Target, a WHG domain-containing protein from unclassified Streptomyces: MSASSNAPYRHYPDKDALLAALATHGFNELHGRLLDAQDSAPAGQELVCLAQSYVRYAVEHPALFRLMFNRPCDPSHPEVKTAGDAAYAVISAHVVADSPPELHEARVTGWWSLVHGLASLVLYGKLPRDDGAIQQVEELIRSAVTAMSRS
Starting binder, a minibinder of 70 residues: QEREFLRFVKRFRRLRRVLREANSSDGENEEDEEEKEKIKKKAIKEFAKLLDQYGDDFDVLDSVLSKFDR

This is the structural model for those sequences.
């Protein structure tokens, strides 16, 4: 299926470099947030705390978050993938713990899809994000992550 | 509104210039490359903070990026 049916894509090297640098910065910040969540999490709550930290990051930095994830992979800027992989590695270590190797890709993909979807739904107003509902959103994240882990 | 947009465009162009200058000379030595990397990281951090000031207003970002190419 052609991705260019509506708008021809143009390569503007200065723009691409700026966007790549911003995405790299965003993934490096997310990486630090995930490490902090991992280190602060109660034993056995690492995946829930990582998910809550991911969603909170998206809510706190919505423009940067969208920029980080609205780019196709670009071999001209491998630093973006490197930074993203570092953040993913924190999550992967906890998602695949005690899982057979043949399930690792599926579990990581499932967890990531769930958490990214939750972040997107909160960011676009499809799930509550106001101050009066903060506990409800964090409990929804806990419930969803727990349900996904049991399957 | 219009003043905030023009201020955003001005800062965006300054960041572009900083990045362009940081990438314009291939490392004459290791110290020059390290200093250029620090300058780039600082500029990117400042731009990321600017994005936070405008929140999720992607229309502003898209408008700036379209003018970046013209």
């Amino acid at each position: 299926m052609s991705a260019s049916s509506n708008a021809p894509y143009r390569h503007y090297p200065d723009k691409d470099a700026l966007l790549a640098a911003l995405a790299t910065h965003g993934f490096n910040e997310l990486h630090g947030r995930l490490l902090d969540a991992q280190d602060s999490a109660p034993a056995g709550q690492e995946l829930v705390c990582l998910a809550q930290s991911y969603v909170r990051y998206a809510v706190e930095h919505p423009a940067l978050f969208r920029l980080m994830f609205n780019r196709p992979c670009d071999p001209s800027h491998p630093e973006v993938k490197t930074a993203g992989d570092a953040a993913y590695a924190v999550i992967s270590a906890h998602v695949v713990a005690d899982s057979p190797p043949e399930l690792h890709e599926a579990r990581v993909t499932g967890w990531w899809s769930l958490v990214h979807g939750l972040a997107s739904l909160v960011l676009y107003g499809k799930l509550p994000r106001d101050d009066g509902a903060i506990q409800q959103v964090e409990e929804l994240i806990r419930s969803a992550v727990t349900a996904m882990s049991r399957s | 509104q219009e003043r905030e947009f023009l201020r955003f465009v001005k800062r965006f162009r300054r960041l572009r210039r900083v990045l362009r200058e940081a990438n314009s000379s291939d490392g004459e030595n290791e110290e020059d490359e390290e200093e250029k990397e620090k300058i780039k990281k600082k500029a990117i951090k400042e731009f990321a903070k600017l994005l936070d000031q405008y929140g999720d207003d992607f229309d502003v970002l898209d408008s700036v990026l379209s003018k970046f190419d013209r």

The site on the target is mostly helical. One part runs from D14 and K15 through A17, L18, L19, A21 and L22 to H25 and G26. The other runs from Y57 and E60 past H61, P62, A63 and L64 to L67 and M68. Loop residue Y12 lies at one edge. The surface is largely greasy, with charge at D14, K15, E60 and R66.

The starting binder is three helices. Helix 1 sets F12, L15 and L19 against target L18, while R20 forms a salt bridge with D14. Helix 2 lays I44 over A21, L22 and H25, and L51 over L64. Near the end of the chain, L65 and F68 reach K15.

Every structure and outcome below is computed by a predictive model; none has been tested in the laboratory. Each variant is built on the template, the best design so far, and replaces it only if it is predicted to do better.

**Variant 1: D52W, F58E**

Do the swaps D52W and F58E weaken or strengthen the grip of this binder on the target? In the template, D52 on helix 2 hydrogen-bonds to target H61 and packs against it. F58, on helix 3, packs on target R66.

Result: They strengthen it, by a large predicted margin, and the pair becomes part of the template. W52 now covers H25, G26, E29, Y57, H61 and L64, while E58 packs on A63 and forms a salt bridge with R66. The binder also shifts, and N23 and K40 now reach D14. A likely reason is that a broad aromatic ring covers far more of this surface than a short acid, though the two swaps are not separated.

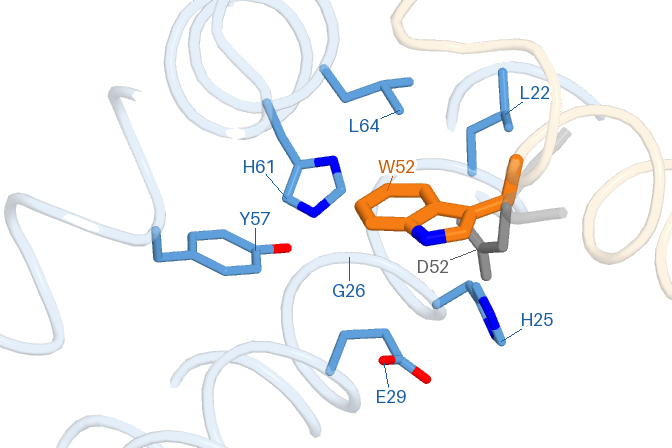
Close-up of D52W, with the old side chain in gray, the new one in orange and target residues L22, H25, G26, E29, Y57, H61 and L64 in blue. Only one of the repeated predictions is pictured each time, with dashes for its possible hydrogen bonds; the text follows the consensus of the predictions, so the two can differ.

**Variant 2: R16K, D26G, F47I, R70V**

True or false: R16K, D26G, F47I and R70V together strengthen binding to the target. Of the four, only F47 on helix 2 has a steady contact, packing on target L18. R16 on helix 1, D26 in a loop and R70 at the chain's end have none.

Result: True; binding is predicted to improve plainly, and all four swaps join the template. I47 still packs on L18, and V70 just grazes Y12. Elsewhere, I44 now packs on D14, and the W52 side chain hydrogen-bonds to the backbone of L22. Perhaps the smaller I47 lets helix 2 sit better, but nothing isolates it from the other three.

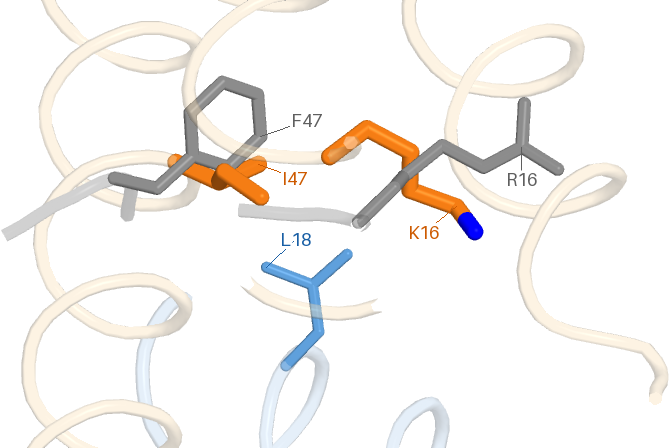
Close-up of F47I and R16K, with target residue L18.

**Variant 3: N23R, I44T**

Say what N23R and I44T do to the interaction with the target. N23, on helix 1, hydrogen-bonds to target D14. I44, on helix 2, packs on D14, A17 and L18.

Result: They are predicted to loosen it, by a large margin, so the template stands. R23 does form a salt bridge with D14, but K40 loses its own salt bridge there. T44 keeps A17 and L18 and gives up D14, and W52 loses its hydrogen bond to L22. Threonine is smaller and more polar than isoleucine, which probably suits this greasy patch less well; the contacts alone hardly account for so large a drop.

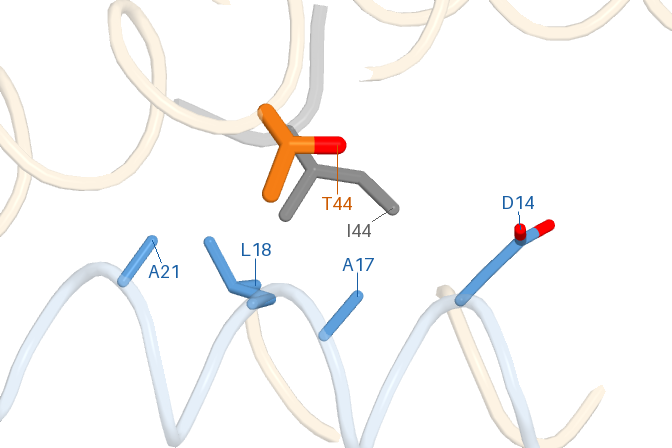
Close-up of I44T, with target residues D14, A17, L18 and A21.

**Variant 4: I44T, W52E**

Do I44T and W52E weaken or strengthen the binder's grip? I44 packs on target D14, A17 and L18. W52 is the broadest contact in the template: it packs on L22, H25, G26, Y57, H61, L64 and M68, and its side chain hydrogen-bonds to the backbone of L22.

Result: They weaken it, and the predicted loss is large; the template is unchanged. The model no longer places the binder with confidence, so there are no new contacts to read. Glutamate brings a negative charge and no aromatic ring to a spot where a wide, mostly nonpolar surface was covered, which may be the main trouble, though I44T could share in it.

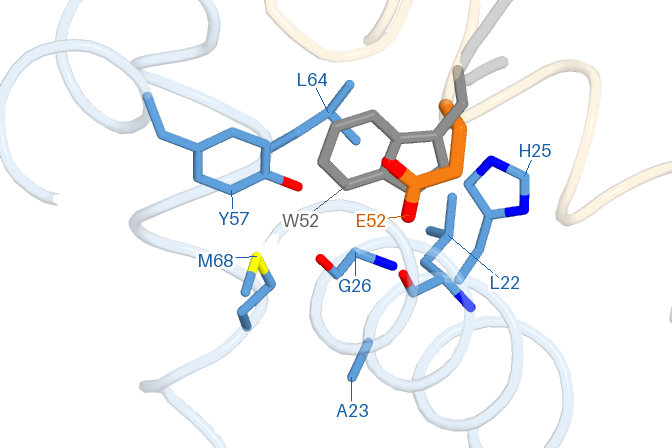
Close-up of W52E laid onto the template's pose, with target residues L22, A23, H25, G26, Y57, L64 and M68.

**Variant 5: I44V, A48Q, L51P, D69A**

True or false: I44V, A48Q, L51P and D69A strengthen binding. Three of these residues line helix 2: I44 packs on target D14, A17 and L18, A48 on A21 and L22, and L51 on L22. D69, in the end loop, forms a salt bridge with K15.

Result: False; binding is predicted to get much weaker, and the template stays. No dependable placement emerges for the variant. The likeliest culprit is L51P, since proline tends to break or kink a helix and this helix carries much of the interface, but the four swaps were made together.

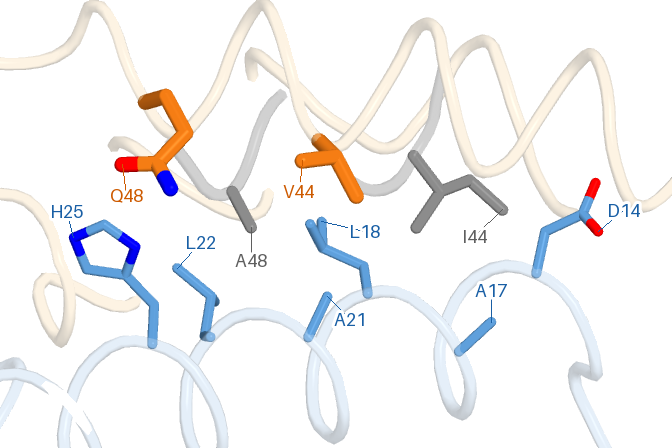
Close-up of I44V and A48Q laid onto the template's pose, with target residues D14, A17, L18, A21, L22 and H25.

**Variant 6: N23S, K40N, I47A, E58R**

What do N23S, K40N, I47A and E58R do to the interaction? N23 hydrogen-bonds to target D14, and K40 on helix 2 forms a salt bridge with the same residue. I47 packs on L18, and E58 on A63.

Result: They loosen it severely, according to the prediction, and none is kept. The binder's position on the target becomes uncertain. K40N removes the positive charge that pairs with D14, which plausibly contributes; how much each of the other swaps costs cannot be told.

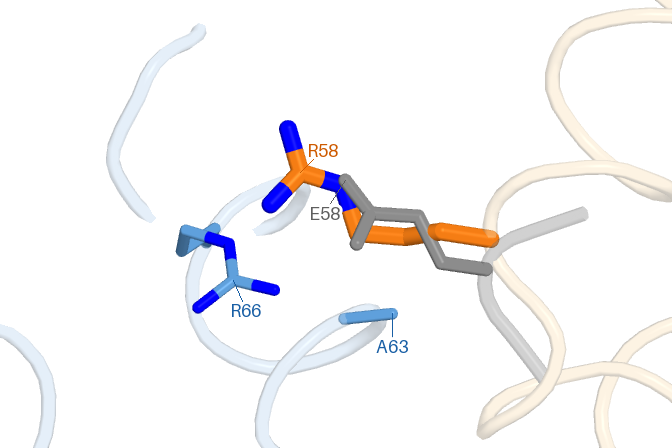
Close-up of E58R, with target residues A63 and R66.

**Variant 7: K10E, D56T, D62S, V70Q**

Is the grip weaker or stronger with K10E, D56T, D62S and V70Q? D56, in the loop between helices 2 and 3, packs on target H61, P62 and A63, and its side chain hydrogen-bonds to the backbone of A63 and L64. V70 only grazes Y12, and K10 and D62 have no steady contact.

Result: Weaker, by a wide predicted margin; the template holds. T56 merely brushes H61, A63 and L64, and its hydrogen bonds are gone. W52 also loses L22 and M68, although E58 gains a salt bridge with R66. Threonine lacks aspartate's charged group, which probably explains the lost hydrogen bonds, if not necessarily the whole drop.

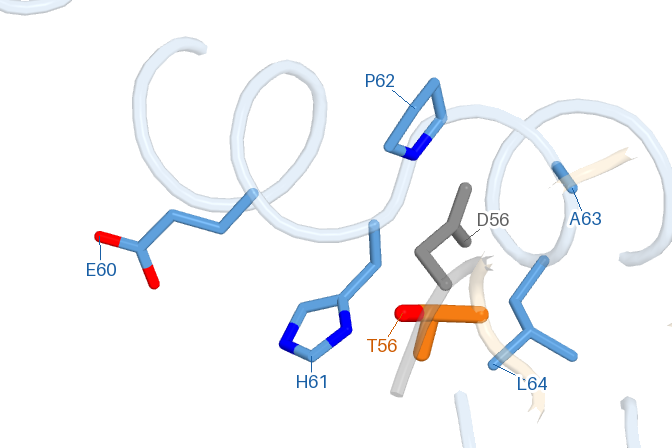
Close-up of D56T, with target residues E60, H61, P62, A63 and L64.

**Variant 8: K40Y, I44F, L61E, D69A**

True or false: K40Y, I44F, L61E and D69A improve binding to the target. K40 pairs with target D14, and D69 with K15. I44 packs on D14, A17 and L18, and L61 on helix 3 packs on A63, L64 and L67.

Result: False; the variant is predicted to bind far less well, and the template carries on. Its pose cannot be trusted, so new contacts go unread. One plausible cause is L61E, which sets a negative charge among greasy target residues, but two salt-bridge partners vanish at the same time.

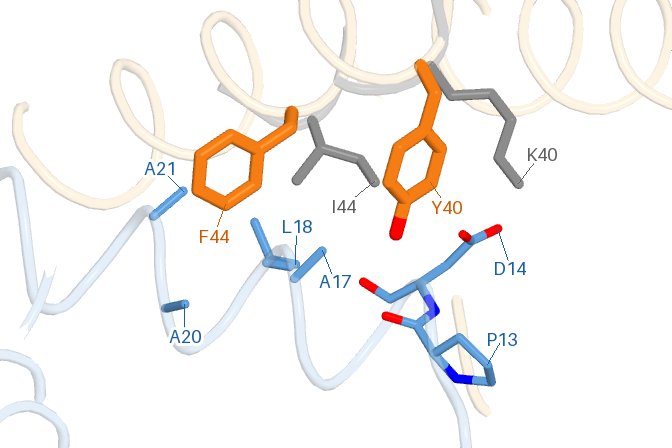
Close-up of I44F and K40Y laid onto the template's pose, with target residues P13, D14, A17, L18, A20 and A21.

**Variant 9: I44T, G55D**

Say how I44T and G55D affect the interaction. I44 packs on target D14, A17 and L18. G55, in the loop before helix 3, lightly touches L64.

Result: They loosen it, with a large predicted loss, and the template remains. The model finds no reliable arrangement of the two proteins. Threonine again offers less greasy surface than isoleucine, a possible reason, while the share due to D55 stays unknown.

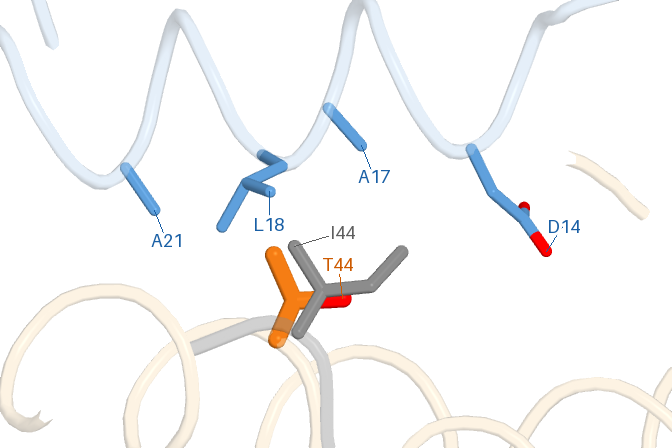
Close-up of I44T, with target residues D14, A17, L18 and A21.

**Variant 10: A48Y, W52Q, L61M, V70I**

Do A48Y, W52Q, L61M and V70I weaken or strengthen the grip? A48 packs on target A21 and L22, and L61 on A63, L64 and L67. W52 spans L22 to M68 and hydrogen-bonds to the backbone of L22. V70 grazes Y12.

Result: They weaken it greatly in the prediction, so nothing is carried forward. Where the binder sits is left unresolved. Glutamine is polar and has no ring, so it probably cannot cover what W52 covers; the bulk of Y48 is another suspect.

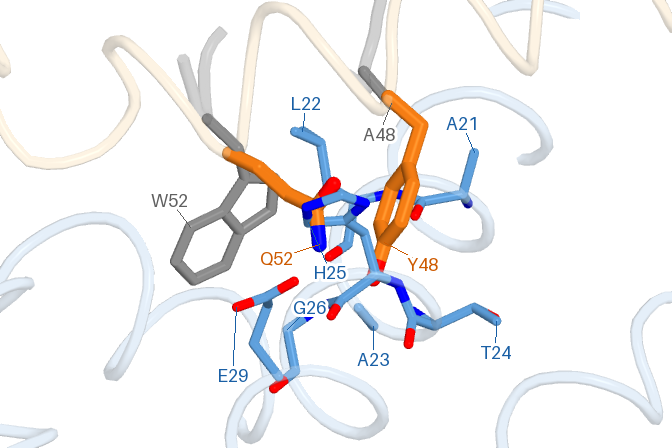
Close-up of W52Q and A48Y laid onto the template's pose, with target residues A21, L22, A23, T24, H25, G26 and E29.

**Variant 11: I47A, W52R, E58K, F68Y**

True or false: I47A, W52R, E58K and F68Y strengthen binding. I47 packs on target L18, W52 covers its wide patch around H25, Y57 and L64, and E58 packs on A63. F68, at the end of helix 3, packs on D14, K15 and L18.

Result: False; a much weaker interaction is expected, and the template is kept. The modelled complex is too uncertain to yield contacts. W52R trades a broad ring for a flexible, charged chain, which may matter most, though this set does not single it out.

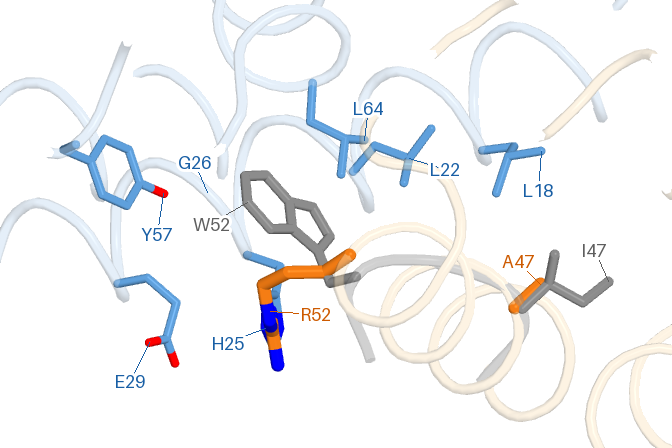
Close-up of W52R and I47A laid onto the template's pose, with target residues L18, L22, H25, G26, E29, Y57 and L64.

**Variant 12: L61M, L65R, F68R, D69Y**

What happens to the interaction with L61M, L65R, F68R and D69Y? All four lie on or just after helix 3. L61 packs on target A63, L64 and L67, L65 on L18 and L19, and F68 on D14, K15 and L18. D69 forms a salt bridge with K15.

Result: It loosens badly, by prediction, and the template does not change. The variant has no well-defined seat on the target. Two arginines replace greasy side chains beside L18, and burying charge there is probably costly; the other two swaps may add to it.

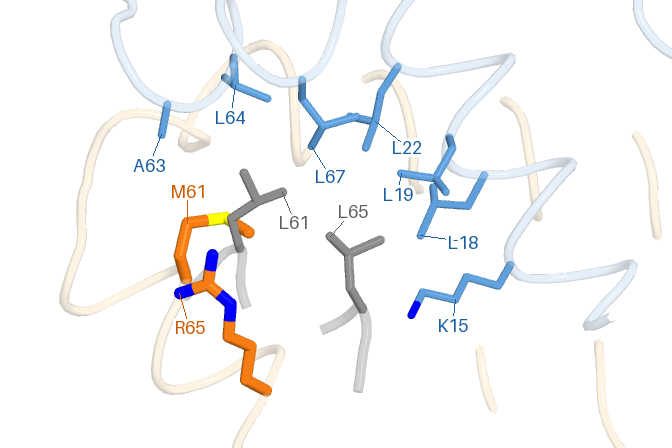
Close-up of L65R and L61M laid onto the template's pose, with target residues K15, L18, L19, L22, A63, L64 and L67.

**Variant 13: L51K, V70Y**

Is the binder's hold weaker or stronger after L51K and V70Y? L51, on helix 2, packs on target L22. V70, the last residue, grazes Y12.

Result: Weaker, and by a large predicted step; the template stays in place. No confident contacts can be assigned. Lysine puts a positive charge against greasy L22, which is the more likely problem, since V70 had little contact to lose.

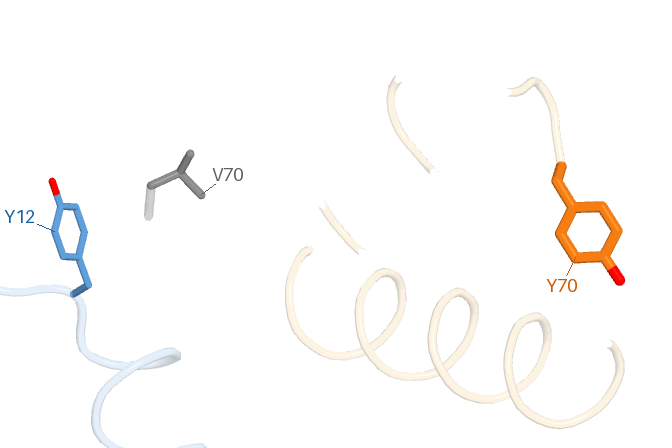
Close-up of V70Y laid onto the template's pose, with target residue Y12.

**Variant 14: I44V, K45R, D56E, F68I**

True or false: I44V, K45R, D56E and F68I make binding stronger. I44 packs on target D14, A17 and L18, and F68 on D14, K15 and L18. D56 packs on H61, P62 and A63 and hydrogen-bonds to the backbone of A63 and L64. K45 brushes A21.

Result: False; binding is predicted to be far weaker, and the template survives. Yet E56 and I68 keep their predecessors' contacts. V44 loses D14, K40 loses its salt bridge there, and W52 loses L22 altogether. Valine is a little smaller than isoleucine, which may cost some packing, but the contacts do not explain so large a fall.

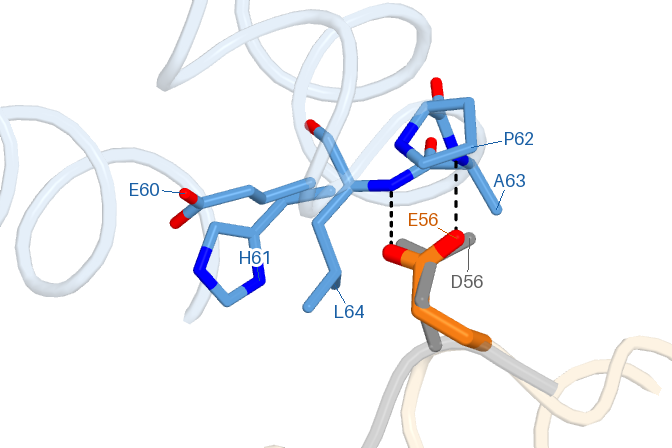
Close-up of D56E, with target residues E60, H61, P62, A63 and L64.

**Variant 15: I44V, G55N, V60S, F68L**

Say what I44V, G55N, V60S and F68L do to the interaction. I44 and F68 both pack on target D14 and L18, I44 also reaching A17 and F68 reaching K15. G55 lightly touches L64, and V60 on helix 3 has no steady contact.

Result: They loosen it, with another large predicted loss, and the template is retained. The pose is not dependable. V44 and L68 are both smaller than the residues they replace and may fill the site less well, but these are mild changes, and the size of the loss is not explained.

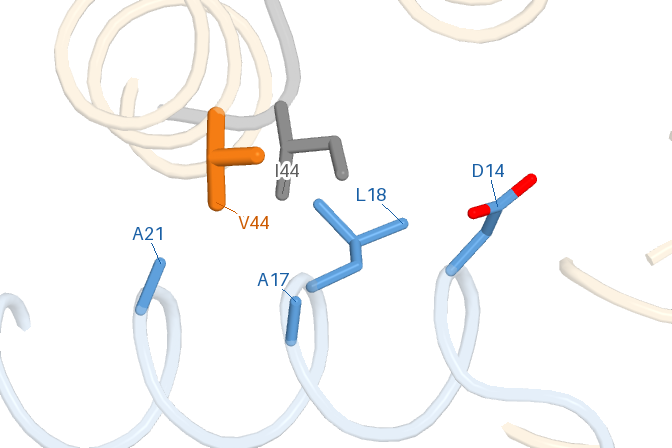
Close-up of I44V, with target residues D14, A17, L18 and A21.

**Variant 16: F12Y, W52E**

Do F12Y and W52E weaken or strengthen the grip? F12, on helix 1, has no steady contact in the template. W52 packs on target residues from L22 to M68 and hydrogen-bonds to the backbone of L22.

Result: They weaken it, heavily, in the model's estimate, and the template goes on as before. The complex loses its clear arrangement. With F12 idle at the interface, the exchange of a large ring for a charged acid at position 52 is the likelier cause.

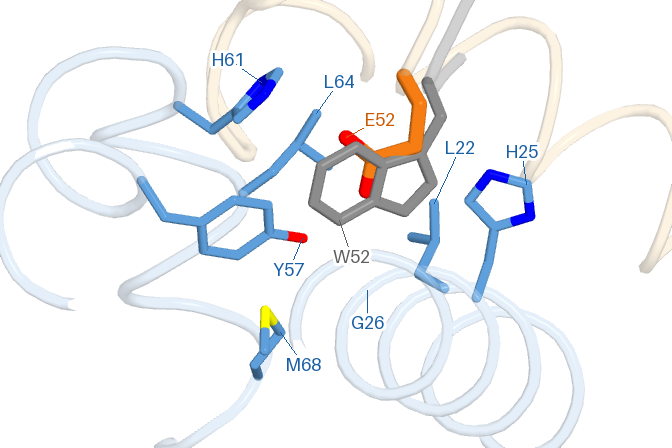
Close-up of W52E laid onto the template's pose, with target residues L22, H25, G26, Y57, H61, L64 and M68.

**Variant 17: N23R, W52E**

True or false: N23R and W52E strengthen the binder's hold. N23 hydrogen-bonds to target D14, and W52 covers its broad patch.

Result: False; the hold is predicted to be much weaker, and the template stands. Here a pose can be read, and it has shifted. E52 packs on H61 and A63 and hydrogen-bonds to the backbone of A63 and L64, R23 touches nothing steadily, and K40 loses D14. I44 slides to A21, L22 and H25. E52 finds polar partners but probably cannot replace the surface that tryptophan covered.

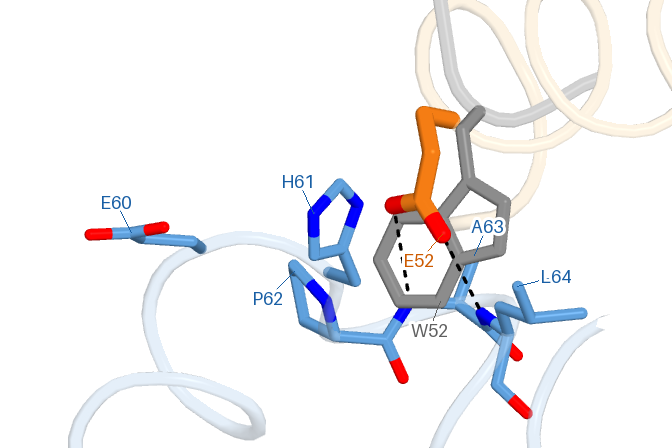
Close-up of W52E, with the template laid onto the variant's pose and target residues E60, H61, P62, A63 and L64.

**Variant 18: D56T, F68L**

What do D56T and F68L do to the interaction? D56 packs on target H61, P62 and A63, and its side chain hydrogen-bonds to the backbone of A63 and L64. F68 packs on D14, K15 and L18.

Result: They loosen it; the predicted loss is plain, though not among the largest, and the template is kept. L68 holds all three of its predecessor's contacts, while T56 only brushes A63. The salt bridges from K40 to D14 and from D69 to K15 also go. The loss of aspartate's hydrogen bonds is a likely part of the reason.

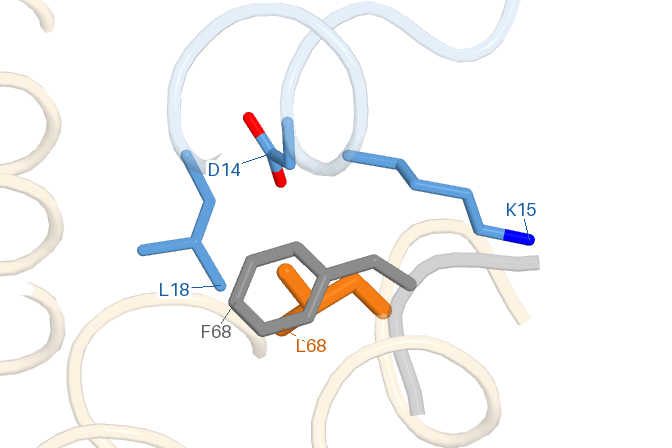
Close-up of F68L, with target residues D14, K15 and L18.

**The final design**

The best design is the template formed by variant 2, which carries R16K, D26G, F47I, D52W, F58E and R70V. It is predicted to bind far better than the start: QEREFLRFVKRFRRLKRVLREANSSGGENEEDEEEKEKIKKKAIKEIAKLLWQYGDDEDVLDSVLSKFDV

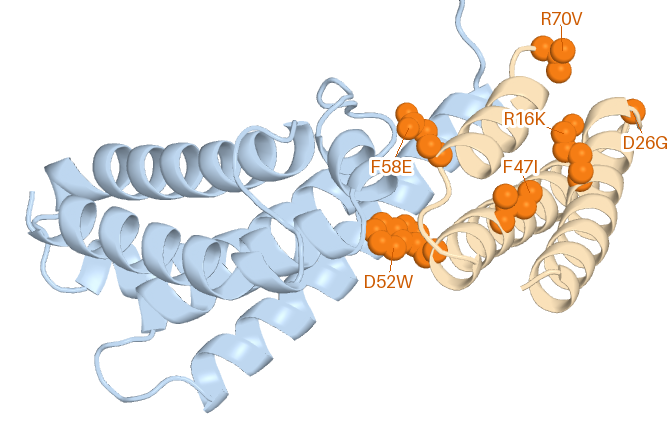
The whole final complex, with the target in pale blue, the binder in pale orange and the side chains that differ from the start shown as orange spheres.

**What this target wants from a binder**

The predictions favor a broad aromatic side chain at position 52, lying across L22, H25, G26, Y57, H61, L64 and M68. Tryptophan arrived there in a large gain, and every set that replaced it with E, Q or R lost heavily, though always alongside other swaps.

Around L18 and L22, they favor greasy side chains of fitting size: I44, I47, A48 and L51 on helix 2, with L61, L65 and F68 on helix 3. Sets that changed I44 to T, V or F all did much worse. F68 may be more forgiving, since L and I can keep its contacts.

At the edges, polar and charged partners appear to help. N23 and K40 meet D14, D69 meets K15, and D56 holds the backbone of A63 and L64. Swapping D56 for T lost those hydrogen bonds both times; E kept them, but in a set that still failed to improve.

What to avoid, as far as the predictions go, is charge facing the greasy patch, proline within helix 2, and the loss of K40's positive charge near D14. Most swaps came in groups, so these are leanings, not proven rules.